The starting design was a 123-residue nanobody modelled against a bacterial 8-oxo-dGTP diphosphatase.

Target sequence: MKVVKVTGAIIQNKNKFLICRRGPNEKASGYWEFPGGKLELNETLEDCMLRELKEELCIDGVLHSLYDNYSFKAKEVTYDLYFFRIKKYHGKLTKTVHDAIKWVELKDFDNYSFLPGDEPLITKLKKDDNI

Starting nanobody: QVQLVESGGGLVQAGGSLRLSCAASGSNINFYDVGWYRQAPGKERELVAAIVNKRDLKYADSVKGRFTISRDNAKNTVYLQMNSLKPEDTAVYYCNFKDVLFKVPEGGDDNYWGKGTPVTVSS

Backbone model:
Amino acid sequence: MKVVKVTGAIIQNKNKFLICRRGPNEKASGYWEFPGGKLELNETLEDCMLRELKEELCIDGVLHSLYDNYSFKAKEVTYDLYFFRIKKYHGKLTKTVHDAIKWVELKDFDNYSFLPGDEPLITKLKKDDNI
Amino acid sequence: QVQLVESGGGLVQAGGSLRLSCAASGSNINFYDVGWYRQAPGKERELVAAIVNKRDLKYADSVKGRFTISRDNAKNTVYLQMNSLKPEDTAVYYCNFKDVLFKVPEGGDDNYWGKGTPVTVSS
Repeated sequence: MKVVKVTGAIIQNKNKFLICRRGPNEKASGYWEFPGGKLELNETLEDCMLRELKEELCIDGVLHSLYDNYSFKAKEVTYDLYFFRIKKYHGKLTKTVHDAIKWVELKDFDNYSFLPGDEPLITKLKKDDNI
Repeated sequence: QVQLVESGGGLVQAGGSLRLSCAASGSNINFYDVGWYRQAPGKERELVAAIVNKRDLKYADSVKGRFTISRDNAKNTVYLQMNSLKPEDTAVYYCNFKDVLFKVPEGGDDNYWGKGTPVTVSS
């Protein structure tokens, strides 16, 4: 059984969260997601998260904490998802692979079709009184 | 792995109707964009109808207004209602599930296909 570790970023400004729409040349094109990607060889999860922010959004992030971790099985692969809260970032948000980025309140998330793998995170965020 | 079983094909007179079903097992239909394709003899396989991004319906121009794709998540099943059938709708119809759960490197094959169910529309 192969295990693939994936990071995702929770970037928040007041009551809004940054969400990104997967572009036309990406798998699951048109679905919305929290930005991130696969852990590569010889890097930590934290390094992976920071690298993905640079690659996908052109920002240098400062991590706050690991917010959620859960696994999802598909085909012969288990995906371990790790979602980090981002304390702050430096640089101008610039999409590189996504065709849209938006700041959206949780109450409006039902207007967006998210990747199935991100739905458990959304459920947790909606129940979190401290967010 | 997901397994797809089509049913509901057959012989029908022009102007008639058929309802195709595609039952999925081994995975949750919510992890897929779903669709119906068809291939007539000597022609390329072509898209007939799809549900993408959970709720966006796509139809080939030749079937708009006559065919309706739908899904029943509780039954893990995709349907194609085909009304006002024409001889040019004669083809083998294939169910397709395309995995949308996770990021993969460019070039991965995330498509699952049924065996197909033949549809013949006579004059």

All structures and binding effects described here were predicted by computation, and none was measured. Residues are numbered sequentially along each chain, not by an antibody scheme.

All three binding loops met the target. In CDR1, Phe31 rested on target Pro116 and Asp33 hydrogen-bonded to target Tyr31. In CDR2, Asn53 and Lys54 gathered around the same tyrosine, and Lys54 formed a salt bridge with target Glu119. CDR3 laid Leu101 against target Phe72 and Phe102 against target Tyr79, while its Lys103 paired with target Glu33 and its Asp99 and Asp110 with target Lys27.

## Variant 1

Phenylalanine in place of Asp33, tyrosine in place of Phe102 and serine in place of Asp110 gave a large predicted loss against the starting design. The complex could not be modelled reliably. Removing the aspartates gave up a hydrogen bond to target Tyr31 and salt bridges to target Lys27 and Lys75, any of which may have mattered.

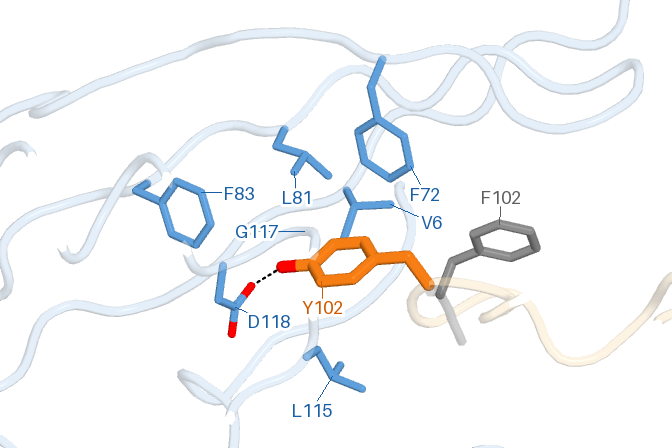
Tyrosine (new side chain, orange) in place of Phe102 (old, gray), with target residues including Val6, Phe72 and Leu81 in blue. Dashes in these pictures mark polar contacts in a single prediction; the description keeps to bonds found in a majority of the models.

## Variant 2

With phenylalanine in place of Asp33, tyrosine in place of Leu101 and asparagine in place of Lys103, the nanobody was far less likely to bind, by the model. No dependable pose emerged. Neutral asparagine could not reproduce the salt bridge to target Glu33, though the substitution at 33, shared with variant 1, was also suspect.

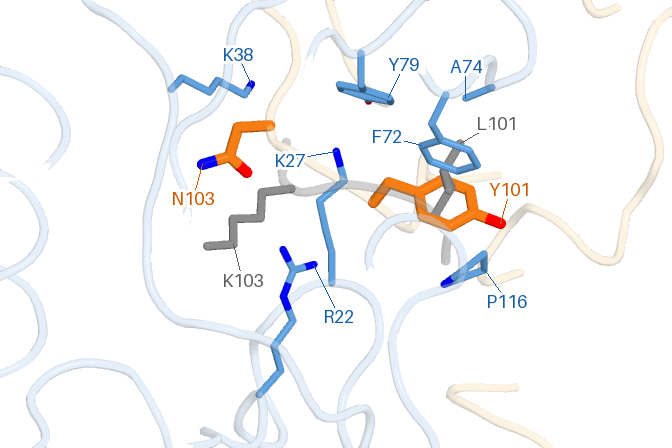
Tyrosine in place of Leu101 and asparagine in place of Lys103, with target Arg22, Phe72 and Pro116.

## Variant 3

Threonine in place of Pro105 came out ahead in the prediction and made this variant the current lead. Proline had made no lasting contact, whereas threonine lay against target Lys27 and hydrogen-bonded to it. Neighboring Glu106 gained contact with target Val4, a salt bridge to target Lys38 and a backbone hydrogen bond to target Tyr79, which the binder's Phe102 left. Proline restricts the backbone, so its removal may have let the loop settle differently.

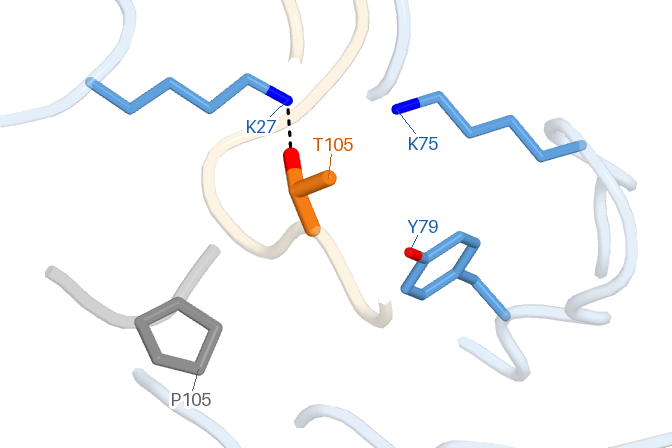
Threonine in place of Pro105, with target Lys27, Lys75 and Tyr79 and the old binder overlaid on the new pose.

## Variant 4

Phenylalanine in place of Asn53, tyrosine in place of Phe102 and alanine in place of Asp110 were together computed to be unfavorable. Position 53 lost its side-chain hydrogen bond to the backbone of target Tyr31, and binder Lys54 drew away from target Tyr31 and Ser113. Tyr102 stayed among target Val6, Phe72 and Leu81, where burying a hydroxyl may have been costly.

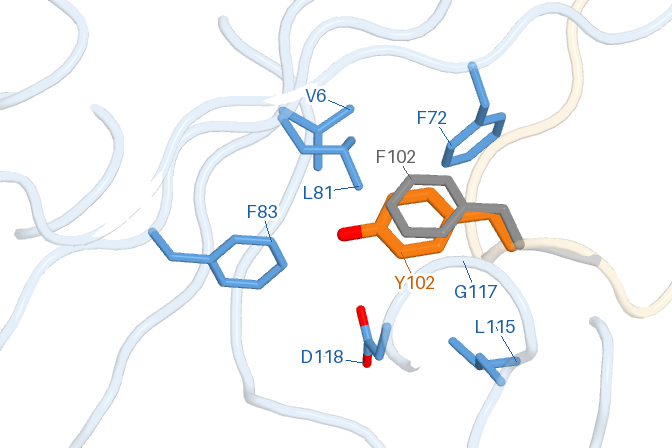
Tyrosine in place of Phe102, with target Val6, Phe72, Leu81 and Leu115.

## Variant 5

Tyrosine in place of both Lys54 and Phe102, with proline in place of Glu106, was far inferior by the score. The model found no convincing placement. Likely costs were the salt bridges from Lys54 to target Glu119 and from Glu106 to target Lys2 and Lys38, which uncharged replacements could not make.

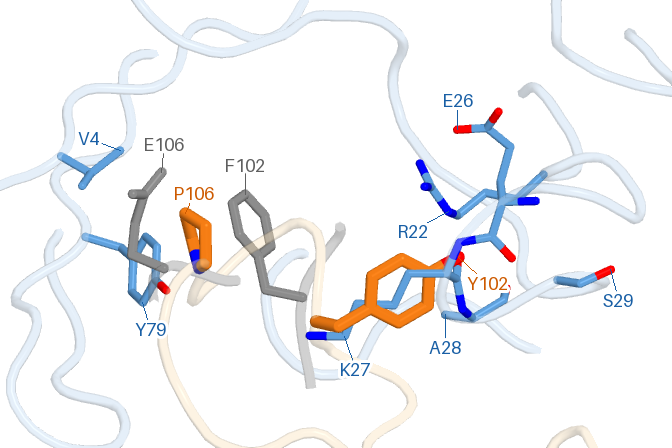
Tyrosine in place of Phe102 and proline in place of Glu106, overlaid on the earlier pose, with target Val4, Lys27 and Tyr79.

## Variant 6

Tyrosine in place of Phe31, with phenylalanine in place of both Tyr32 and Asn53, brought a predicted gain, and all three joined the current lead. Position 31 still rested on target Pro116, and position 32 still had no stable contact. Phe53 spread across target Ser29, Gly30 and Tyr31 while keeping its backbone hydrogen bonds, although binder Lys54 lost some contacts. Broader packing may have helped, but Phe53 had also appeared in the unfavorable variant 4.

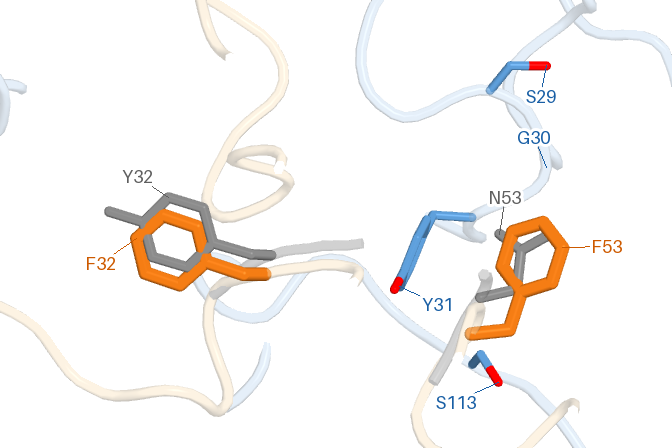
Phenylalanine in place of Asn53 and Tyr32, with target Ser29, Gly30, Tyr31 and Ser113.

## Variant 7

Glutamate in place of Phe102 came out far behind in the prediction, with no trustworthy pose. The ring had occupied a largely nonpolar pocket formed by target Val6, Phe72, Leu81 and Gly117. A carboxylate entering it would shed water with little compensation, which probably explains why one substitution cost so much.

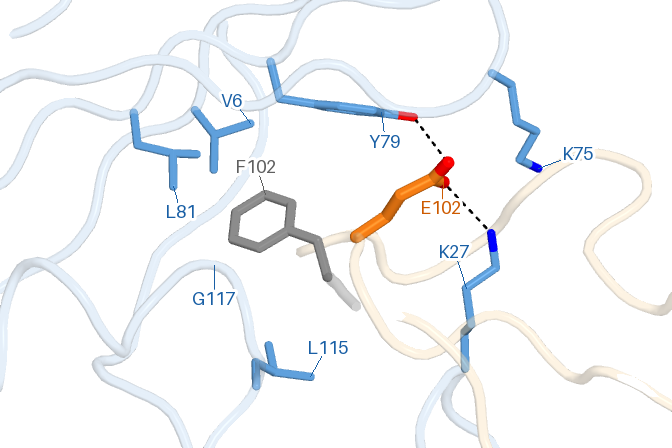
Glutamate in place of Phe102, with target Val6, Tyr79, Leu81 and Gly117.

## Variant 8

The variant with tyrosine in place of Asn30, tryptophan in place of Arg55 and isoleucine in place of Phe102 was superior by the score and became the current lead. Where asparagine had only grazed target Pro116, Tyr30 lay against it and hydrogen-bonded to target Glu119. Trp55 found no steady partner. Ile102 sat against target Tyr79 and Leu81, while binder Lys103 gained contact with target Val6 and Gly36, and binder Val104 a backbone hydrogen bond to target Lys27. The smaller isoleucine may have made room for its neighbors.

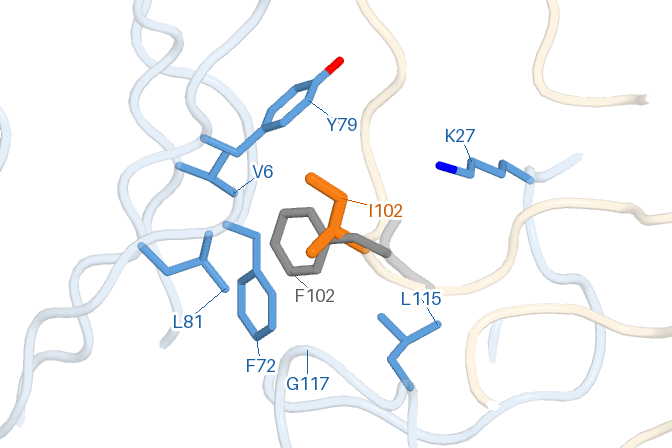
Isoleucine in place of Phe102, with target Val6, Phe72, Tyr79 and Leu81.

## Variant 9

Restoring asparagine in place of Tyr30 left the prediction essentially unchanged, and the current lead was kept. The hydrogen bond to target Glu119 disappeared, while binder Tyr31 reached target Phe72 and binder Asp110 paired with target Lys27. This single reversion suggested that the gain in variant 8 owed more to position 55 or 102.

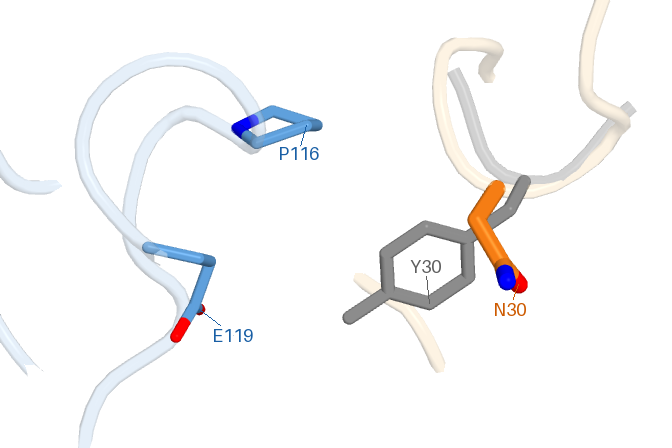
Asparagine in place of Tyr30, with target Pro116 and Glu119.

## Variant 10

Asparagine in place of Phe53, glutamate in place of Asp99 and phenylalanine in place of Ile102 came out about level in the prediction and were not adopted. Glu99 preserved the salt bridge to target Lys27, while Asn53 covered less surface than the ring had. Phe102 refilled its pocket as binder Lys103 lost touch with target Val6 and Gly36, suggesting that these two binder residues competed for space.

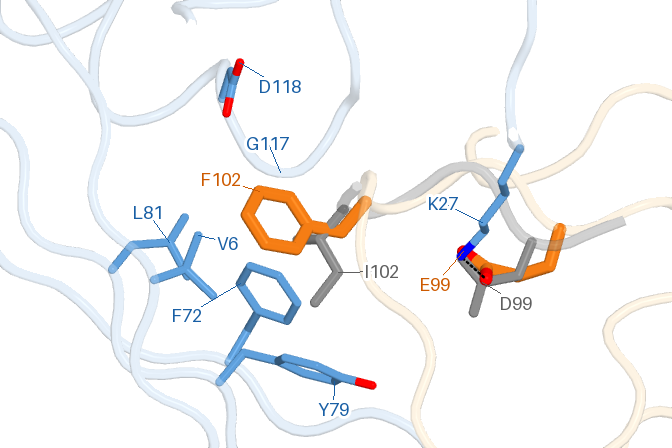
Phenylalanine in place of Ile102 and glutamate in place of Asp99, with target Val6, Lys27, Phe72 and Leu81.

## Variant 11

Asparagine in place of Tyr30, with phenylalanine in place of both the binder's Tyr31 and Leu101, produced a large predicted loss. Phe101 kept leucine's contacts with target Phe72, Pro116 and Gly117. Binder Lys54 lost its hold on target Tyr31 and Phe114, but that had been tolerated in variant 9, so the contacts did not explain the result.

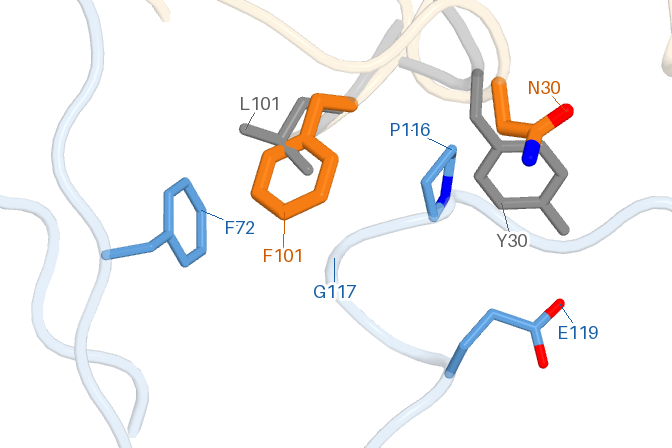
Phenylalanine in place of Leu101 and asparagine in place of Tyr30, with target Phe72, Pro116, Gly117 and Glu119.

## Variant 12

Combining asparagine in place of Phe53, leucine in place of Val100 and phenylalanine in place of Val104 was computed to be strongly unfavorable. Leu100 lost contact with target Ala28, and Phe104 with target Tyr79. Target Lys27 lost its bonds to binder positions 99, 102 and 104, and target Gly117 its backbone bond to Leu101. Since variant 10 had tolerated Asn53, extra bulk displacing CDR3 seemed the likelier cause.

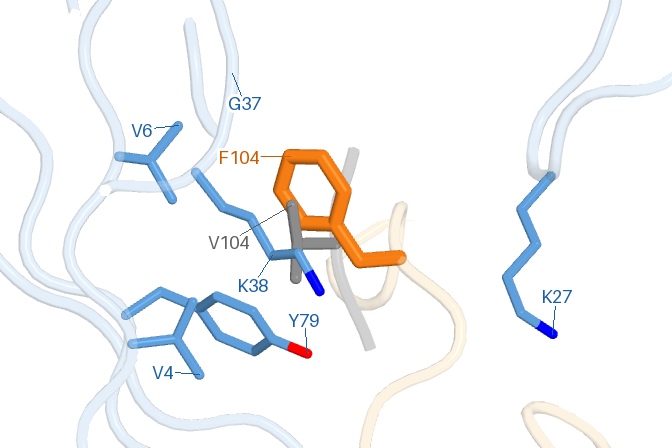
Phenylalanine in place of Val104, with target Val6, Lys27, Lys38 and Tyr79.

## Variant 13

With leucine in place of Phe53, isoleucine in place of Thr105 and serine in place of Asp110, the nanobody was about as likely to bind, by the model, and the current lead stood. Leu53 still covered target Gly30 and Tyr31. Ile105 touched target Lys27 without a hydrogen bond, and Ser110 had no regular contact. Neither threonine's hydroxyl nor the charge at 110 appeared essential.

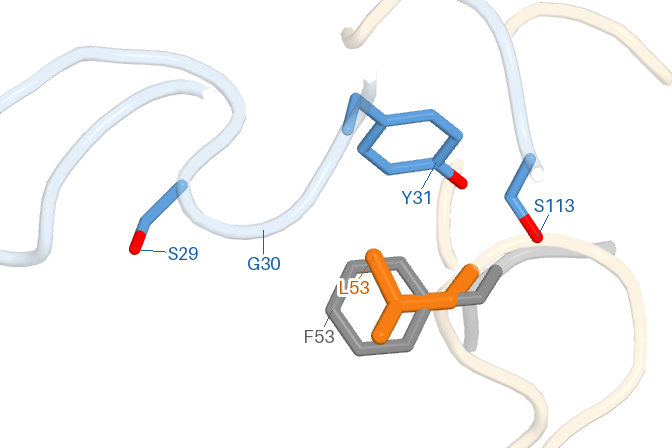
Leucine in place of Phe53, with target Ser29, Gly30, Tyr31 and Ser113.

## Variant 14

Arginine in place of the binder's Tyr31, leucine in place of Phe53 and isoleucine in place of Leu101 fell far behind in the prediction, leaving the pose uncertain. Leu53 had just been tolerated, which pointed toward the other two. Arginine brought charge where a ring had met target Pro116, and isoleucine, branching nearer the backbone, may have fitted poorly beside target Phe72.

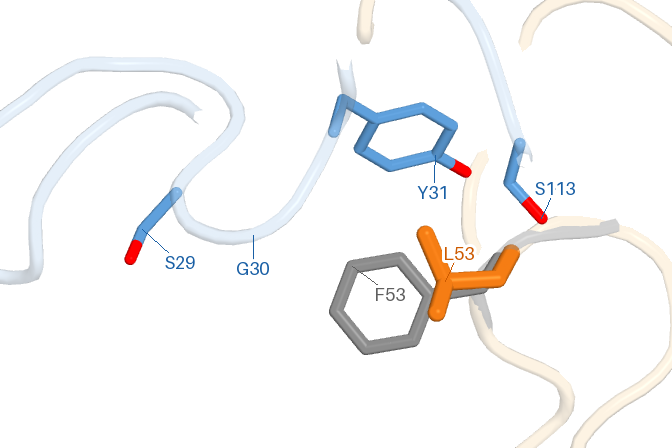
Leucine in place of Phe53, overlaid on the earlier pose, with target Ser29, Gly30, Tyr31 and Ser113.

## Variant 15

Aspartate in place of Tyr30, arginine in place of Lys103 and serine in place of Thr105 were computed to be roughly neutral and were not carried forward. Arg103 kept the salt bridge to target Glu33 and added one to target Asp118. Asp30 and Ser105 lacked the former hydrogen bonds to target Glu119 and Lys27, respectively, so gains and losses may have cancelled.

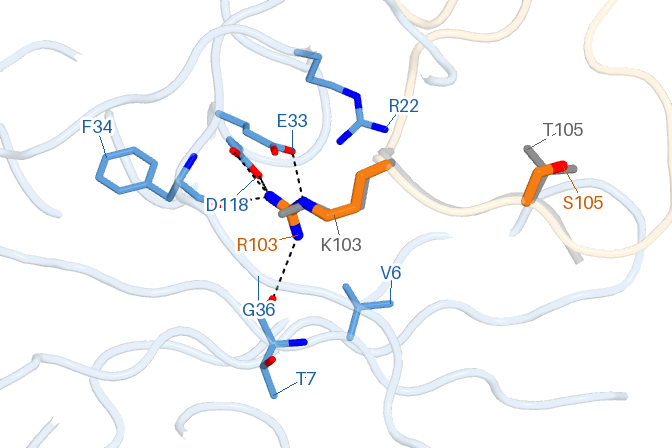
Arginine in place of Lys103 and serine in place of Thr105, with target Arg22, Glu33, Phe34 and Asp118.

## Variant 16

Arginine in place of both the binder's Tyr31 and Lys103, with phenylalanine in place of Ile102, was greatly inferior by the score. No reliable complex was obtained. Phe102 and Arg103 had each appeared in neutral variants, so suspicion fell on losing the ring against target Pro116, although two enlarged neighbors might also have crowded each other.

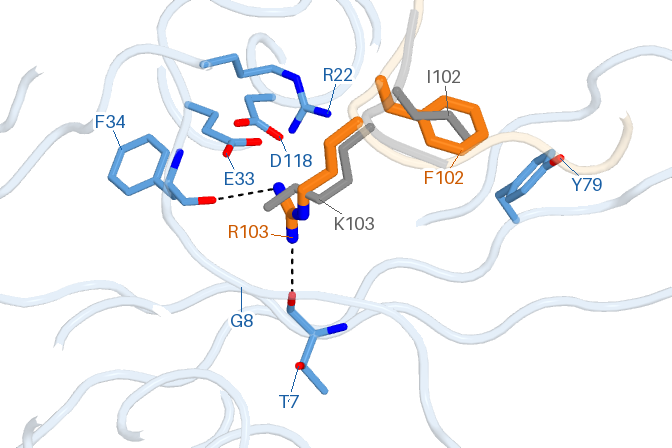
Arginine in place of Lys103 and phenylalanine in place of Ile102, with target Arg22, Glu33, Tyr79 and Asp118.

## Variant 17

Phenylalanine in place of Tyr30, asparagine in place of Leu101 and isoleucine in place of Asp110 made binding much less likely, by the model, which could not place the nanobody with confidence. Positions 30 and 110 had accepted other substitutions, so the likeliest cause was a polar amide where leucine had nestled against target Phe72 and Pro116.

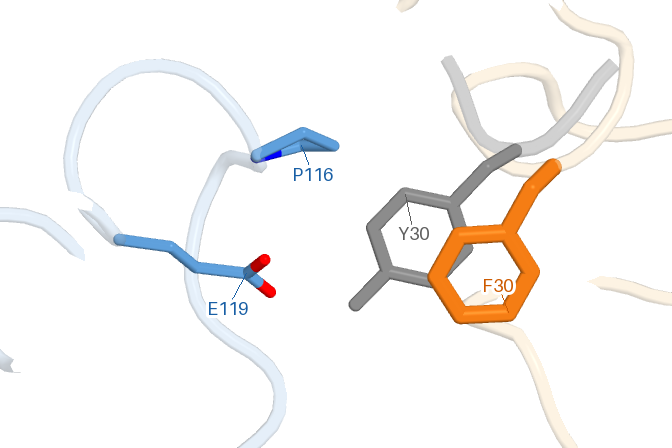
Phenylalanine in place of Tyr30, overlaid on the earlier pose, with target Pro116 and Glu119.

## What the predictions favored

The best design was variant 8, far ahead of the start in the prediction and with a confidently modelled interface. It carried Tyr30, Tyr31, Phe32, Phe53, Trp55, Ile102 and Thr105.

Final nanobody: QVQLVESGGGLVQAGGSLRLSCAASGSNIYYFDVGWYRQAPGKERELVAAIVFKWDLKYADSVKGRFTISRDNAKNTVYLQMNSLKPEDTAVYYCNFKDVLIKVTEGGDDNYWGKGTPVTVSS

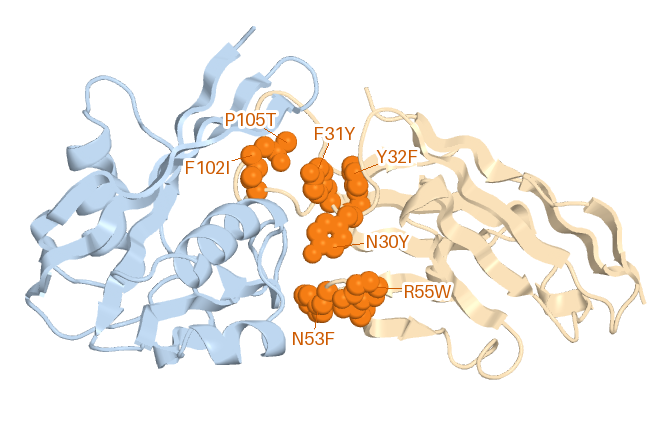
The final complex, with the target pale blue, the binder pale orange and side chains that differ from the start as orange spheres.

CDR3 carried most of the interface. The predictions favored moderately sized nonpolar side chains there: valine at 100 and 104, leucine at 101, and isoleucine or phenylalanine at 102. The leading designs matched the target's charges, with lysine or arginine at 103 for target Glu33, an acid at 99 for target Lys27, and glutamate at 106 for target Lys2 and Lys38. Threonine was preferred to proline at 105, the only gain traced to a single substitution, and isoleucine and serine seemed acceptable too.

Outside CDR3, the favored designs kept an aromatic ring at 31 against target Pro116, Asp33 against target Tyr31, and Lys54 beside target Glu119. Binder positions 30, 53 and 110 were more permissive.

The clearest thing to avoid was glutamate at 102. The predictions also disfavored every variant that replaced Leu101, enlarged both valines, or introduced Arg31, Phe33 or Tyr102, though each of these was tested only alongside other substitutions.